# Mutants of a minibinder against a lipoyl-binding domain-containing protein

The target is a lipoyl-binding domain-containing protein from Phycisphaerae bacterium.

Target sequence: MRSGREARMIPAMTTRTFRAKLNERAGDMLVLAPGGTAYELSFVAGDEVDAEAGERVTGYVEANALAIHPATAGGRFIEPIQGQPRIVAGRVVEVDRDGGRVLLESVVPMTLNVHSHADMAHCVERCESGEFVNCHVESGSTFVPSRDG

Starting binder, the initial template: QHYDFLSMLKLGNFSEAPLKDFLGILEFVIDYLKKNGEDPEELKYFEEKYKLLKEAYEEYKKKQQ

Modelled complex:
């Protein structure tokens, strides 16, 4: 078995896959274009991506959150519109408080890792499903291809 | 639907609360990049966006009076 270890043994409850076109690949960097949008989002490949430019891929995104701010009448957007995400806005879908992970519904679904920063521990405690947030994320967000689709 | 706050301001099609929230996270990003960033072009990008949005917002508020 070549799945990169026991990932399937404990699937992350706070992940969601999406489909996008692979516009460009340069080393470990992938430029993905979610359908029906003007976005061209750059991600680090989190595992081997077996696709050529122009083909569609399915997978999920992981990011490290540096800040999560309330957004009373928020929307779903990412800044910059082209390049690596740095601001991600969307609706909180699910919170794993023990694991320090938040599933965010934005332009694409994103799994935010919040456990490794002391300041973020309190932000996770205040995240609620259904609420909108504006998040600051580190550069280097990863796209992990899905083997099921 | 993709938010473009600058375009929304120019068209008068915005709500003040989402813009204020966005300016707040921009301030956080800018402060973070000044302290921790290694890419001055990224900092300039966010500083310019912040300036443009603040200026457009102030201009919009003048038209509401």
């Amino acid at each position: 078995m070549r799945s990169g270890r026991e990932a399937r043994m404990i699937p992350a409850m706070t992940t969601r896959t999406f489909r996008a076109k692979l516009n460009e690949r340069a080393g470990d960097m992938l430029v993905l274009a979610p359908g029906g949008t003007a976005y061209e989002l750059s991600f680090v490949a989190g595992d081997e991506v077996d696709a050529e430019a122009g083909e569609r891929v399915t997978g999920y995104v992981e990011a490290n959150a540096l800040a999560i701010h309330p957004a009373t009448a928020g929307g779903r957007f990412i800044e910059p519109i082209q390049g690596q995400p740095r601001i991600v806005a969307g609706r909180v879908v699910e919170v794993d408080r023990d694991g320090g992970r938040v599933l965010l519904e934005s332009v694409v679904p994103m799994t935010l890792n919040v456990h490794s920063h002391a300041d973020m521990a309190h932000c996770v405690e205040r995240c609620e499903s259904g609420e909108f947030v504006n998040c600051h994320v580190e550069s280097g967000s990863t796209f992990v291809p899905s083997r099921d689709g | 639907q993709h938010y473009d706050f600058l375009s929304m301001l120019k068209l008068g099609n915005f709500s003040e609360a989402p813009l204020k929230d966005f300016l707040g996270i921009l301030e956080f990003v800018i402060d973070y990049l000044k302290k921790n960033g290694e890419d001055p072009e990224e900092l300039k990008y966010f500083e310019e966006k912040y300036k443009l949005l603040k200026e457009a917002y102030e201009e919009y508020k003048k038209k509401q009076q």

All structures and effects reported here come from computational prediction, not from measurement.

## D4S/L6M

Binder D4, in the N-terminal loop, and L6, in helix 1, make no lasting contact with the target. The prediction flags D4S/L6M for a loss of affinity. Both new side chains only graze the target, while binder F22 loses target E79 and I87, and binder K49 stops packing on E79. These indirect losses may explain the result.

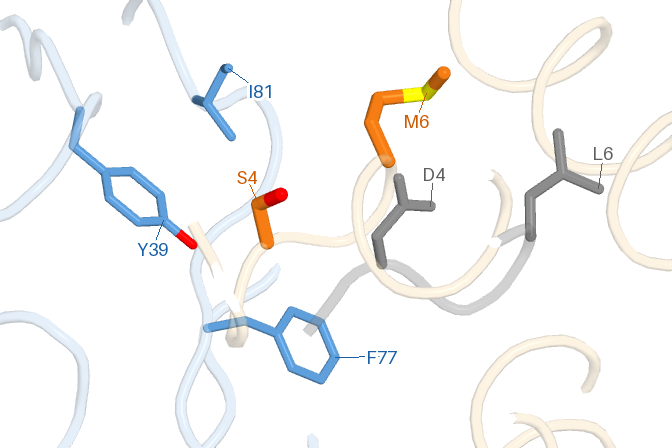
D4S/L6M near target Y39, F77 and I81, with old side chains in gray, new ones in orange and target residues in blue. These views use one predicted model apiece and draw its polar contacts as dashes; the description keeps to bonds found in a majority of the models.

## D21I/L26R/E42T/K49R

In helix 2, D21 contacts target A71 and hydrogen-bonds to the T72 backbone, and L26 rests on target I87. In helix 3, E42 and K49 form salt bridges with target R86 and E79, respectively. Predicted affinity goes down. Both arginines pair with E79, but I21 and T42 hardly reach the target, and binder F22 loses its packing. The new ion pairs apparently do not compensate.

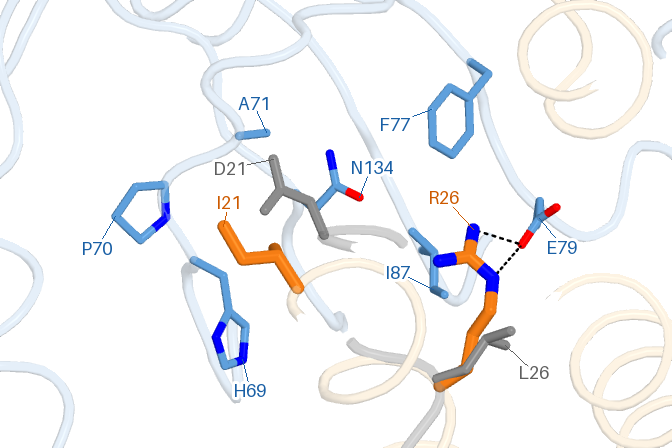
D21I and L26R with target H69, P70, A71, E79 and I87.

## H2I/D21R

Binder H2 brushes target Y39, and D21 holds target A71 and T72. If H2I/D21R is introduced, binding is predicted to weaken sharply. I2 finds no steady partner, and R21 hydrogen-bonds to the backbone of target P70 instead. Binder F22, L26 and E42 also lose packing, suggesting a disturbance beyond the mutated sites.

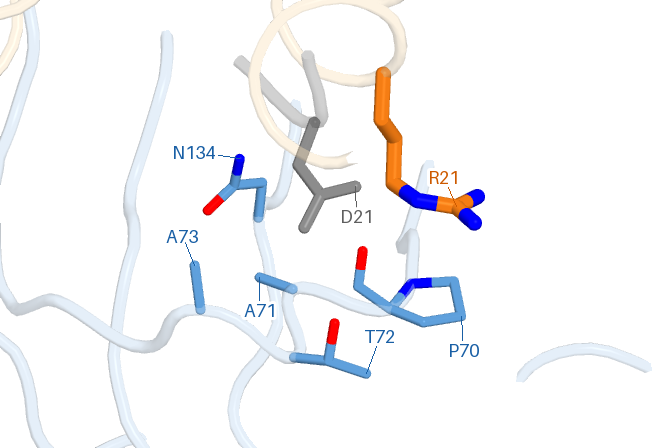
D21R beside target P70, A71, T72 and A73.

## Y45N/K49Y

Binder Y45 hydrogen-bonds to target E79 and lies against P80, while K49 pairs with the same glutamate. With Y45N/K49Y installed, the binder is expected to be inferior. Y49 offers E79 a hydrogen bond and packing, but N45 loses contact. Asparagine is probably too short to replace the tyrosine.

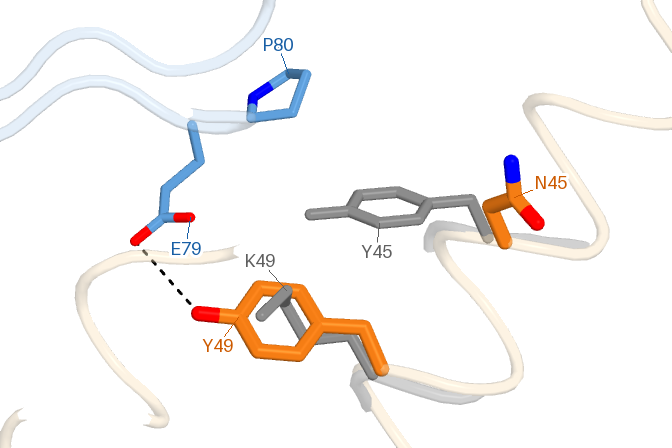
Y45N/K49Y with target E79 and P80.

## Y32M/E42R

Binder Y32, in helix 2, packs against target L66 and H136, and E42 pairs with target R86. The modelled grip loosens greatly, and the mutant cannot be placed reliably on the target. Arginine facing R86 would be repulsive, and methionine lacks the flat ring of tyrosine, so either could contribute.

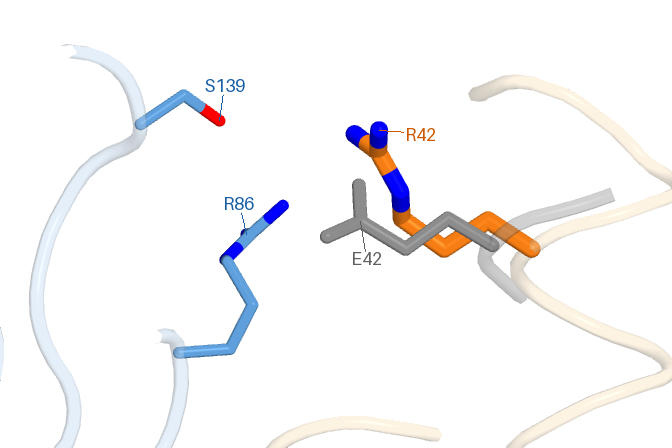
E42R with target R86 and S139.

## H2E/F22V

Binder H2 skims target Y39, whereas F22 spans target F77, E79 and I87 from helix 2. The prediction flags a drop in affinity. Binder E2 picks up target T37, but V22 retains only F77. Valine seems too small to bridge the surface that phenylalanine covers.

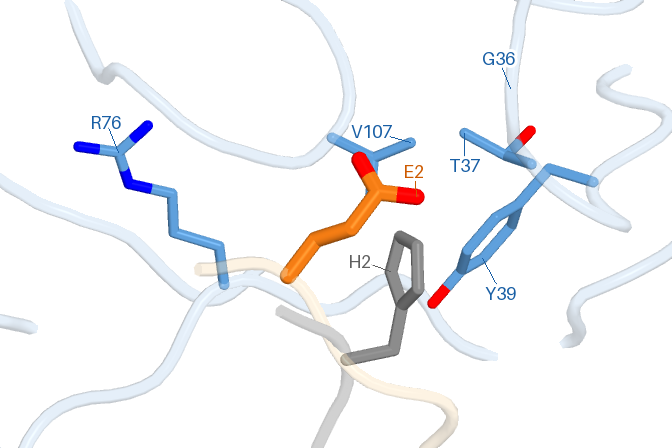
H2E near target T37, Y39 and V107, with the old binder overlaid on the new pose.

## Y32E/L33A

Binder Y32 covers target L66 and H136, and its neighbor L33 just reaches target R86. Predicted affinity falls steeply. E32 only grazes H136, and A33 has no steady contact. A carboxylate is a poor partner for leucine, and this second setback involving Y32 suggests that its ring matters, although neither mutant isolates it.

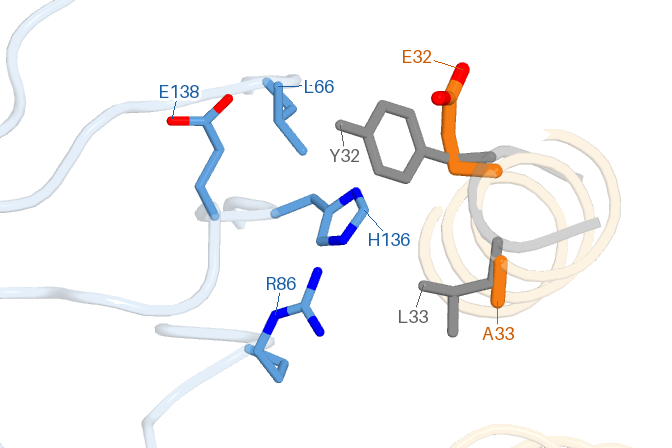
Y32E/L33A with target L66, R86, H136 and E138.

## F14V/P18M/G24Y/K49M

Binder F14 lies in a loop with no steady target contact. In helix 2, P18 touches target A73 and G24 barely meets H69, while K49 in helix 3 pairs with target E79. With these mutations, binding is predicted to improve, and the mutant becomes the template.

Y24 now packs against H69, M18 keeps A73, and V14 stays out of contact. M49 lies against E79 without a salt bridge, so that charge pair is dispensable here. Placing an aromatic ring where glycine offered no side chain plausibly adds useful surface, but no single mutation can be credited.

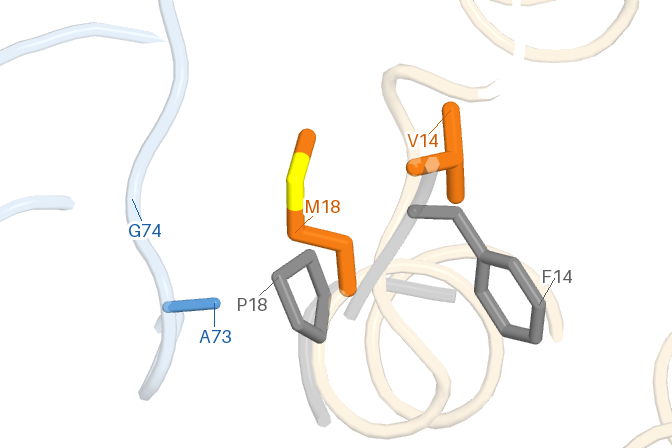
P18M and F14V with target A73 and G74.

## I25Y/V29M/E42Y/F46I

Binder I25 nestles among target H69, I87, N134, C135 and H136, and V29 touches I87 and H136. Binder E42 pairs with target R86, and F46 packs against E79 and R86. The mutant is expected to be a far inferior binder, and no reliable pose emerges. Larger residues at 25 and 29 may crowd the center of the interface, while the R86 salt bridge is also sacrificed.

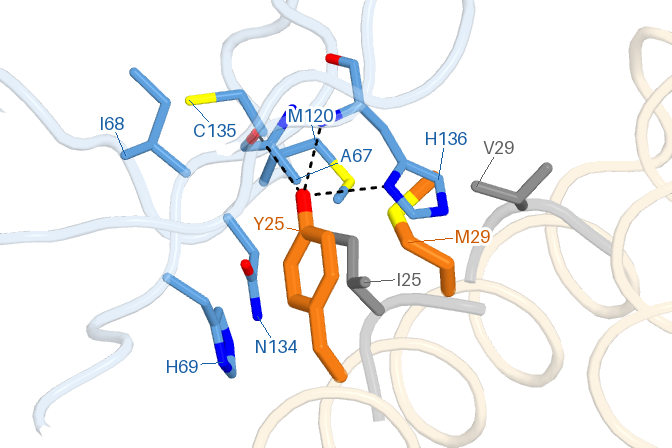
I25Y and V29M with target A67, H69, N134, C135 and H136.

## D4S/L6M on the F14V/P18M/G24Y/K49M template

In this template, binder D4 packs against target Y39 and I81, close to the like charge of E79, and L6 grazes E79. The modelled grip tightens, and both mutations are carried forward.

S4 and M6 touch the target only lightly. Binder H2 gains target V107, although D21 loses its hydrogen bond to T72. Relief of repulsion from E79 is a likely reason. D4 made no steady contact in the starting design, which could explain why the same pair of mutations fares differently there.

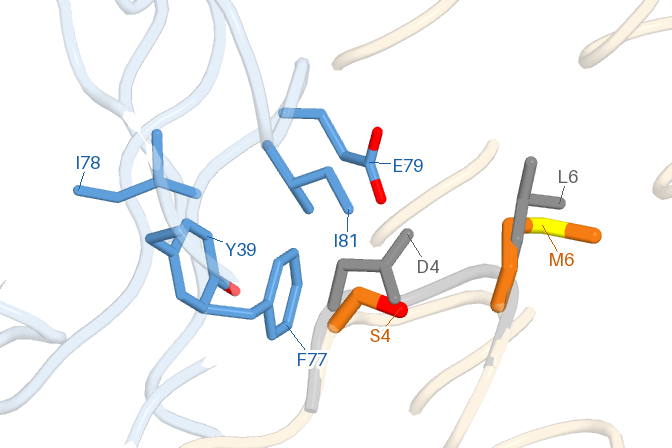
D4S/L6M with target Y39, F77, E79 and I81.

## F5I/M18Y/D21H/E42H

Binder F5, in helix 1, lies on target F77 and E79. M18 and D21 touch target A73 and A71, respectively, and E42 pairs with target R86. The prediction flags a large affinity loss. Y18 adds a hydrogen bond to target N134, H21 moves to H69, and H42 turns to Q84, leaving R86 to binder D39. I5 keeps F77, but binder F22 and I25 shed contacts. The rearranged interface seems to fit less well.

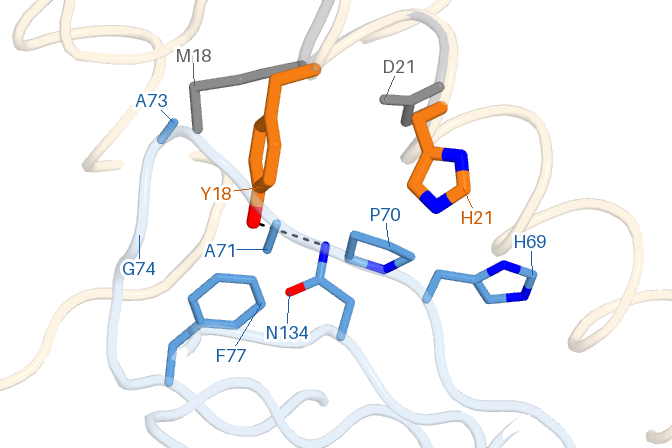
M18Y and D21H near target H69, A71, A73 and N134, with the old binder overlaid on the new pose.

## H2N/F5Y/Y24H/I25Y

Binder H2 touches target T37 and V107, F5 covers F77 and E79, Y24 leans on H69, and I25 occupies the center. Predicted affinity goes down sharply. Y25 keeps the isoleucine's partners and hydrogen-bonds to the target backbone, while N2 and Y5 form backbone bonds of their own. However, H24 loses target H69, and binder D21 and F22 lose packing. Added hydrogen bonds apparently cannot offset the poorer fit.

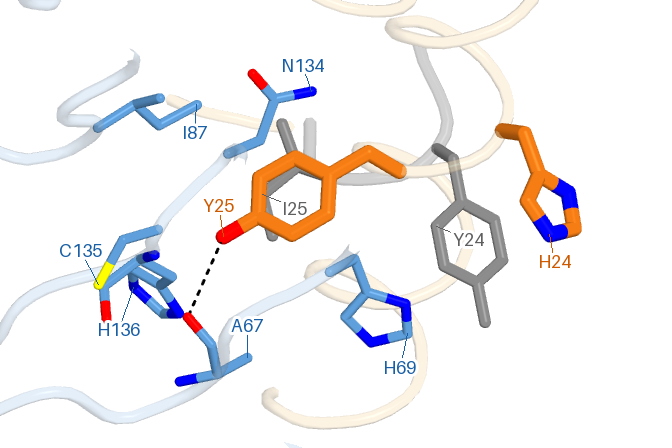
I25Y and Y24H with target A67, H69, I87, N134 and H136.

## L19F/V29I

In helix 2, L19 has no steady target contact, and V29 sits against target R86, I87 and H136. If L19F/V29I is introduced, binding is predicted to weaken. F19 remains out of contact, and I29 keeps the same partners. Binder Y3 loses a backbone hydrogen bond to target Y39, but packing grows elsewhere, so the contacts give no clear explanation.

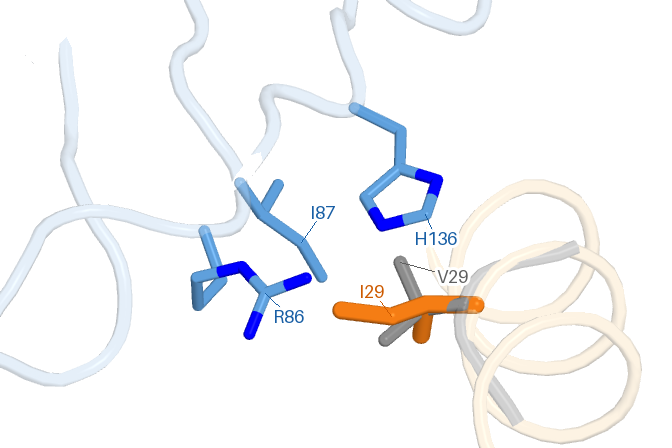
V29I with target R86, I87 and H136.

## V29I/D31E

Binder V29 contacts target R86, I87 and H136, while nearby D31 has no steady partner. With V29I/D31E installed, the binder is expected to be inferior. Neither position changes partners, but binder F22 and F46 lose target E79. Since both V29I mutants decline, even one extra methyl group may be too much here.

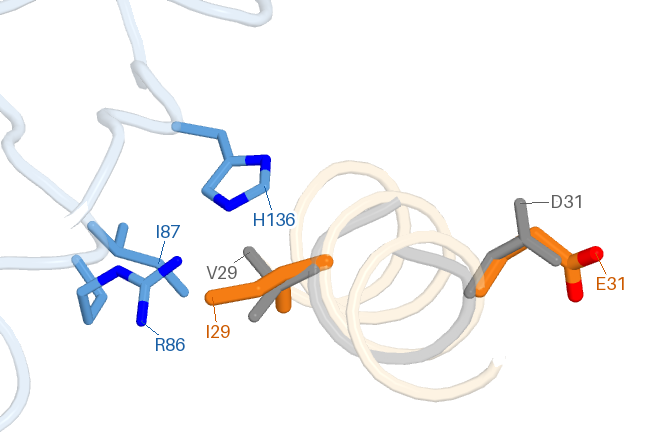
V29I/D31E with target R86, I87 and H136.

## D21F/F22Y

Binder D21 touches target A71, and F22 spans target F77, E79 and I87. The modelled grip loosens greatly. F21 moves onto target H69 and N134, Y22 keeps only F77, and binder I25 loses C135 and H136. The ring at 21 may displace I25, and the hydroxyl at 22 may suit the greasy surface poorly.

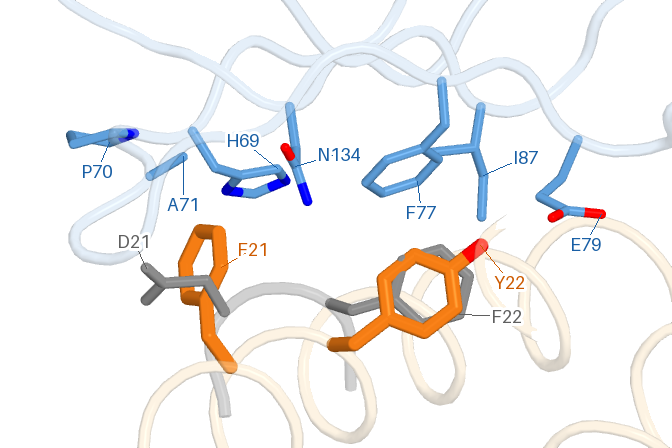
D21F/F22Y with target H69, A71, F77, E79, I87 and N134.

## Y24F/I25D/Y32M/Y45F

Binder Y24 rests on target H69, I25 fills the center, Y32 covers target L66 and H136, and Y45 engages target E79 and P80. The prediction flags a large drop in affinity, and the pose shifts. F24 keeps H69, but M32 retains only L66, and F45 moves to R86. D25 hydrogen-bonds to H69 while losing I87, N134 and C135. Burying a charge in place of isoleucine is probably costly.

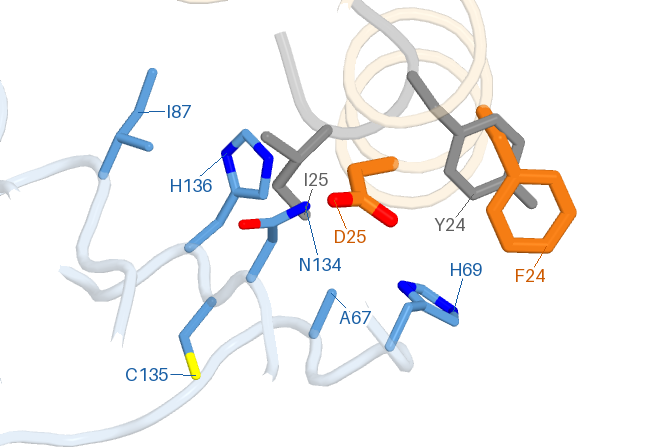
I25D and Y24F with target H69, I87, N134, C135 and H136.

## S4E/M8L/Y24H/Y45I

Binder S4 grazes target Y39, E79 and I81, and M8 touches F77 from helix 1. Y24 leans on target H69, and Y45 engages E79 and P80. Predicted affinity goes down. E4 gains packing and a backbone hydrogen bond, and H24 keeps H69, but L8 and I45 lose contact. These losses, along with an acid returning near target E79, may outweigh the gains.

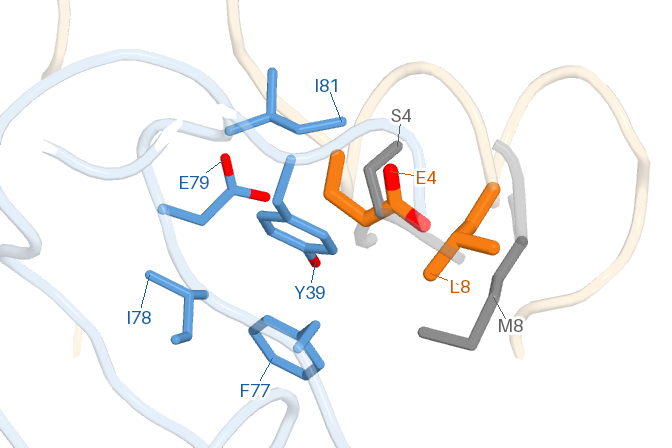
S4E and M8L with target Y39, F77, E79 and I81.

## L26H/V29E/E42Q/Y45F

Binder L26 brushes target I87, and V29 packs against R86, I87 and H136. Binder E42 pairs with target R86, and Y45 engages E79 and P80. With these mutations, binding is predicted to weaken. E29 takes over the R86 salt bridge from position 42 but abandons I87. H26 hydrogen-bonds to E79, while F45 keeps only P80. Binder F5 and F22 also lose packing, so the new polar contacts seem a poor exchange.

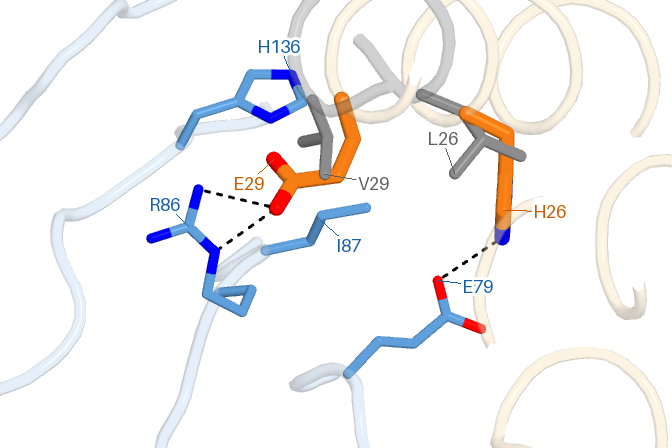
V29E and L26H with target E79, R86, I87 and H136.

## The best design and what the target favors

The best design carries D4S/L6M/F14V/P18M/G24Y/K49M. Its interface is predicted with confidence, and its computed binding improves on the start.

Final sequence: QHYSFMSMLKLGNVSEAMLKDFLYILEFVIDYLKKNGEDPEELKYFEEMYKLLKEAYEEYKKKQQ

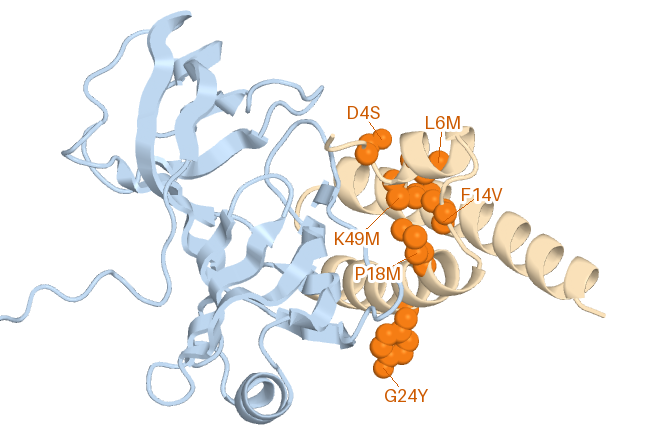
The final complex, with the target in pale blue, the binder in pale orange and side chains that differ from the start as orange spheres.

Because every mutant combines mutations, preferences at single positions are inferences. The predictions favor a snug, largely hydrophobic face on binder helix 2. Its center is I25 and V29, compact branched residues against target I87 and H136. Aromatic residues flank them: F22 across target F77, E79 and I87, Y24 on H69, and Y32 on L66 and H136. A small aspartate at binder position 21 suits the target loop around A71.

On helix 3, the predictions favor E42 to pair with target R86, F46 to pack beside it, and Y45 to reach target P80 and hydrogen-bond to E79. Position 49 needs no positive charge. Near the binder's N-terminus, F5 and M8 cover target F77, and a neutral residue is preferred at position 4 when it lies close to E79.

The predictions disfavor extra bulk or charge at binder positions 25 and 29, loss of the rings at 22 and 32, replacement of Y45 or E42, and new polar contacts gained at the expense of existing packing.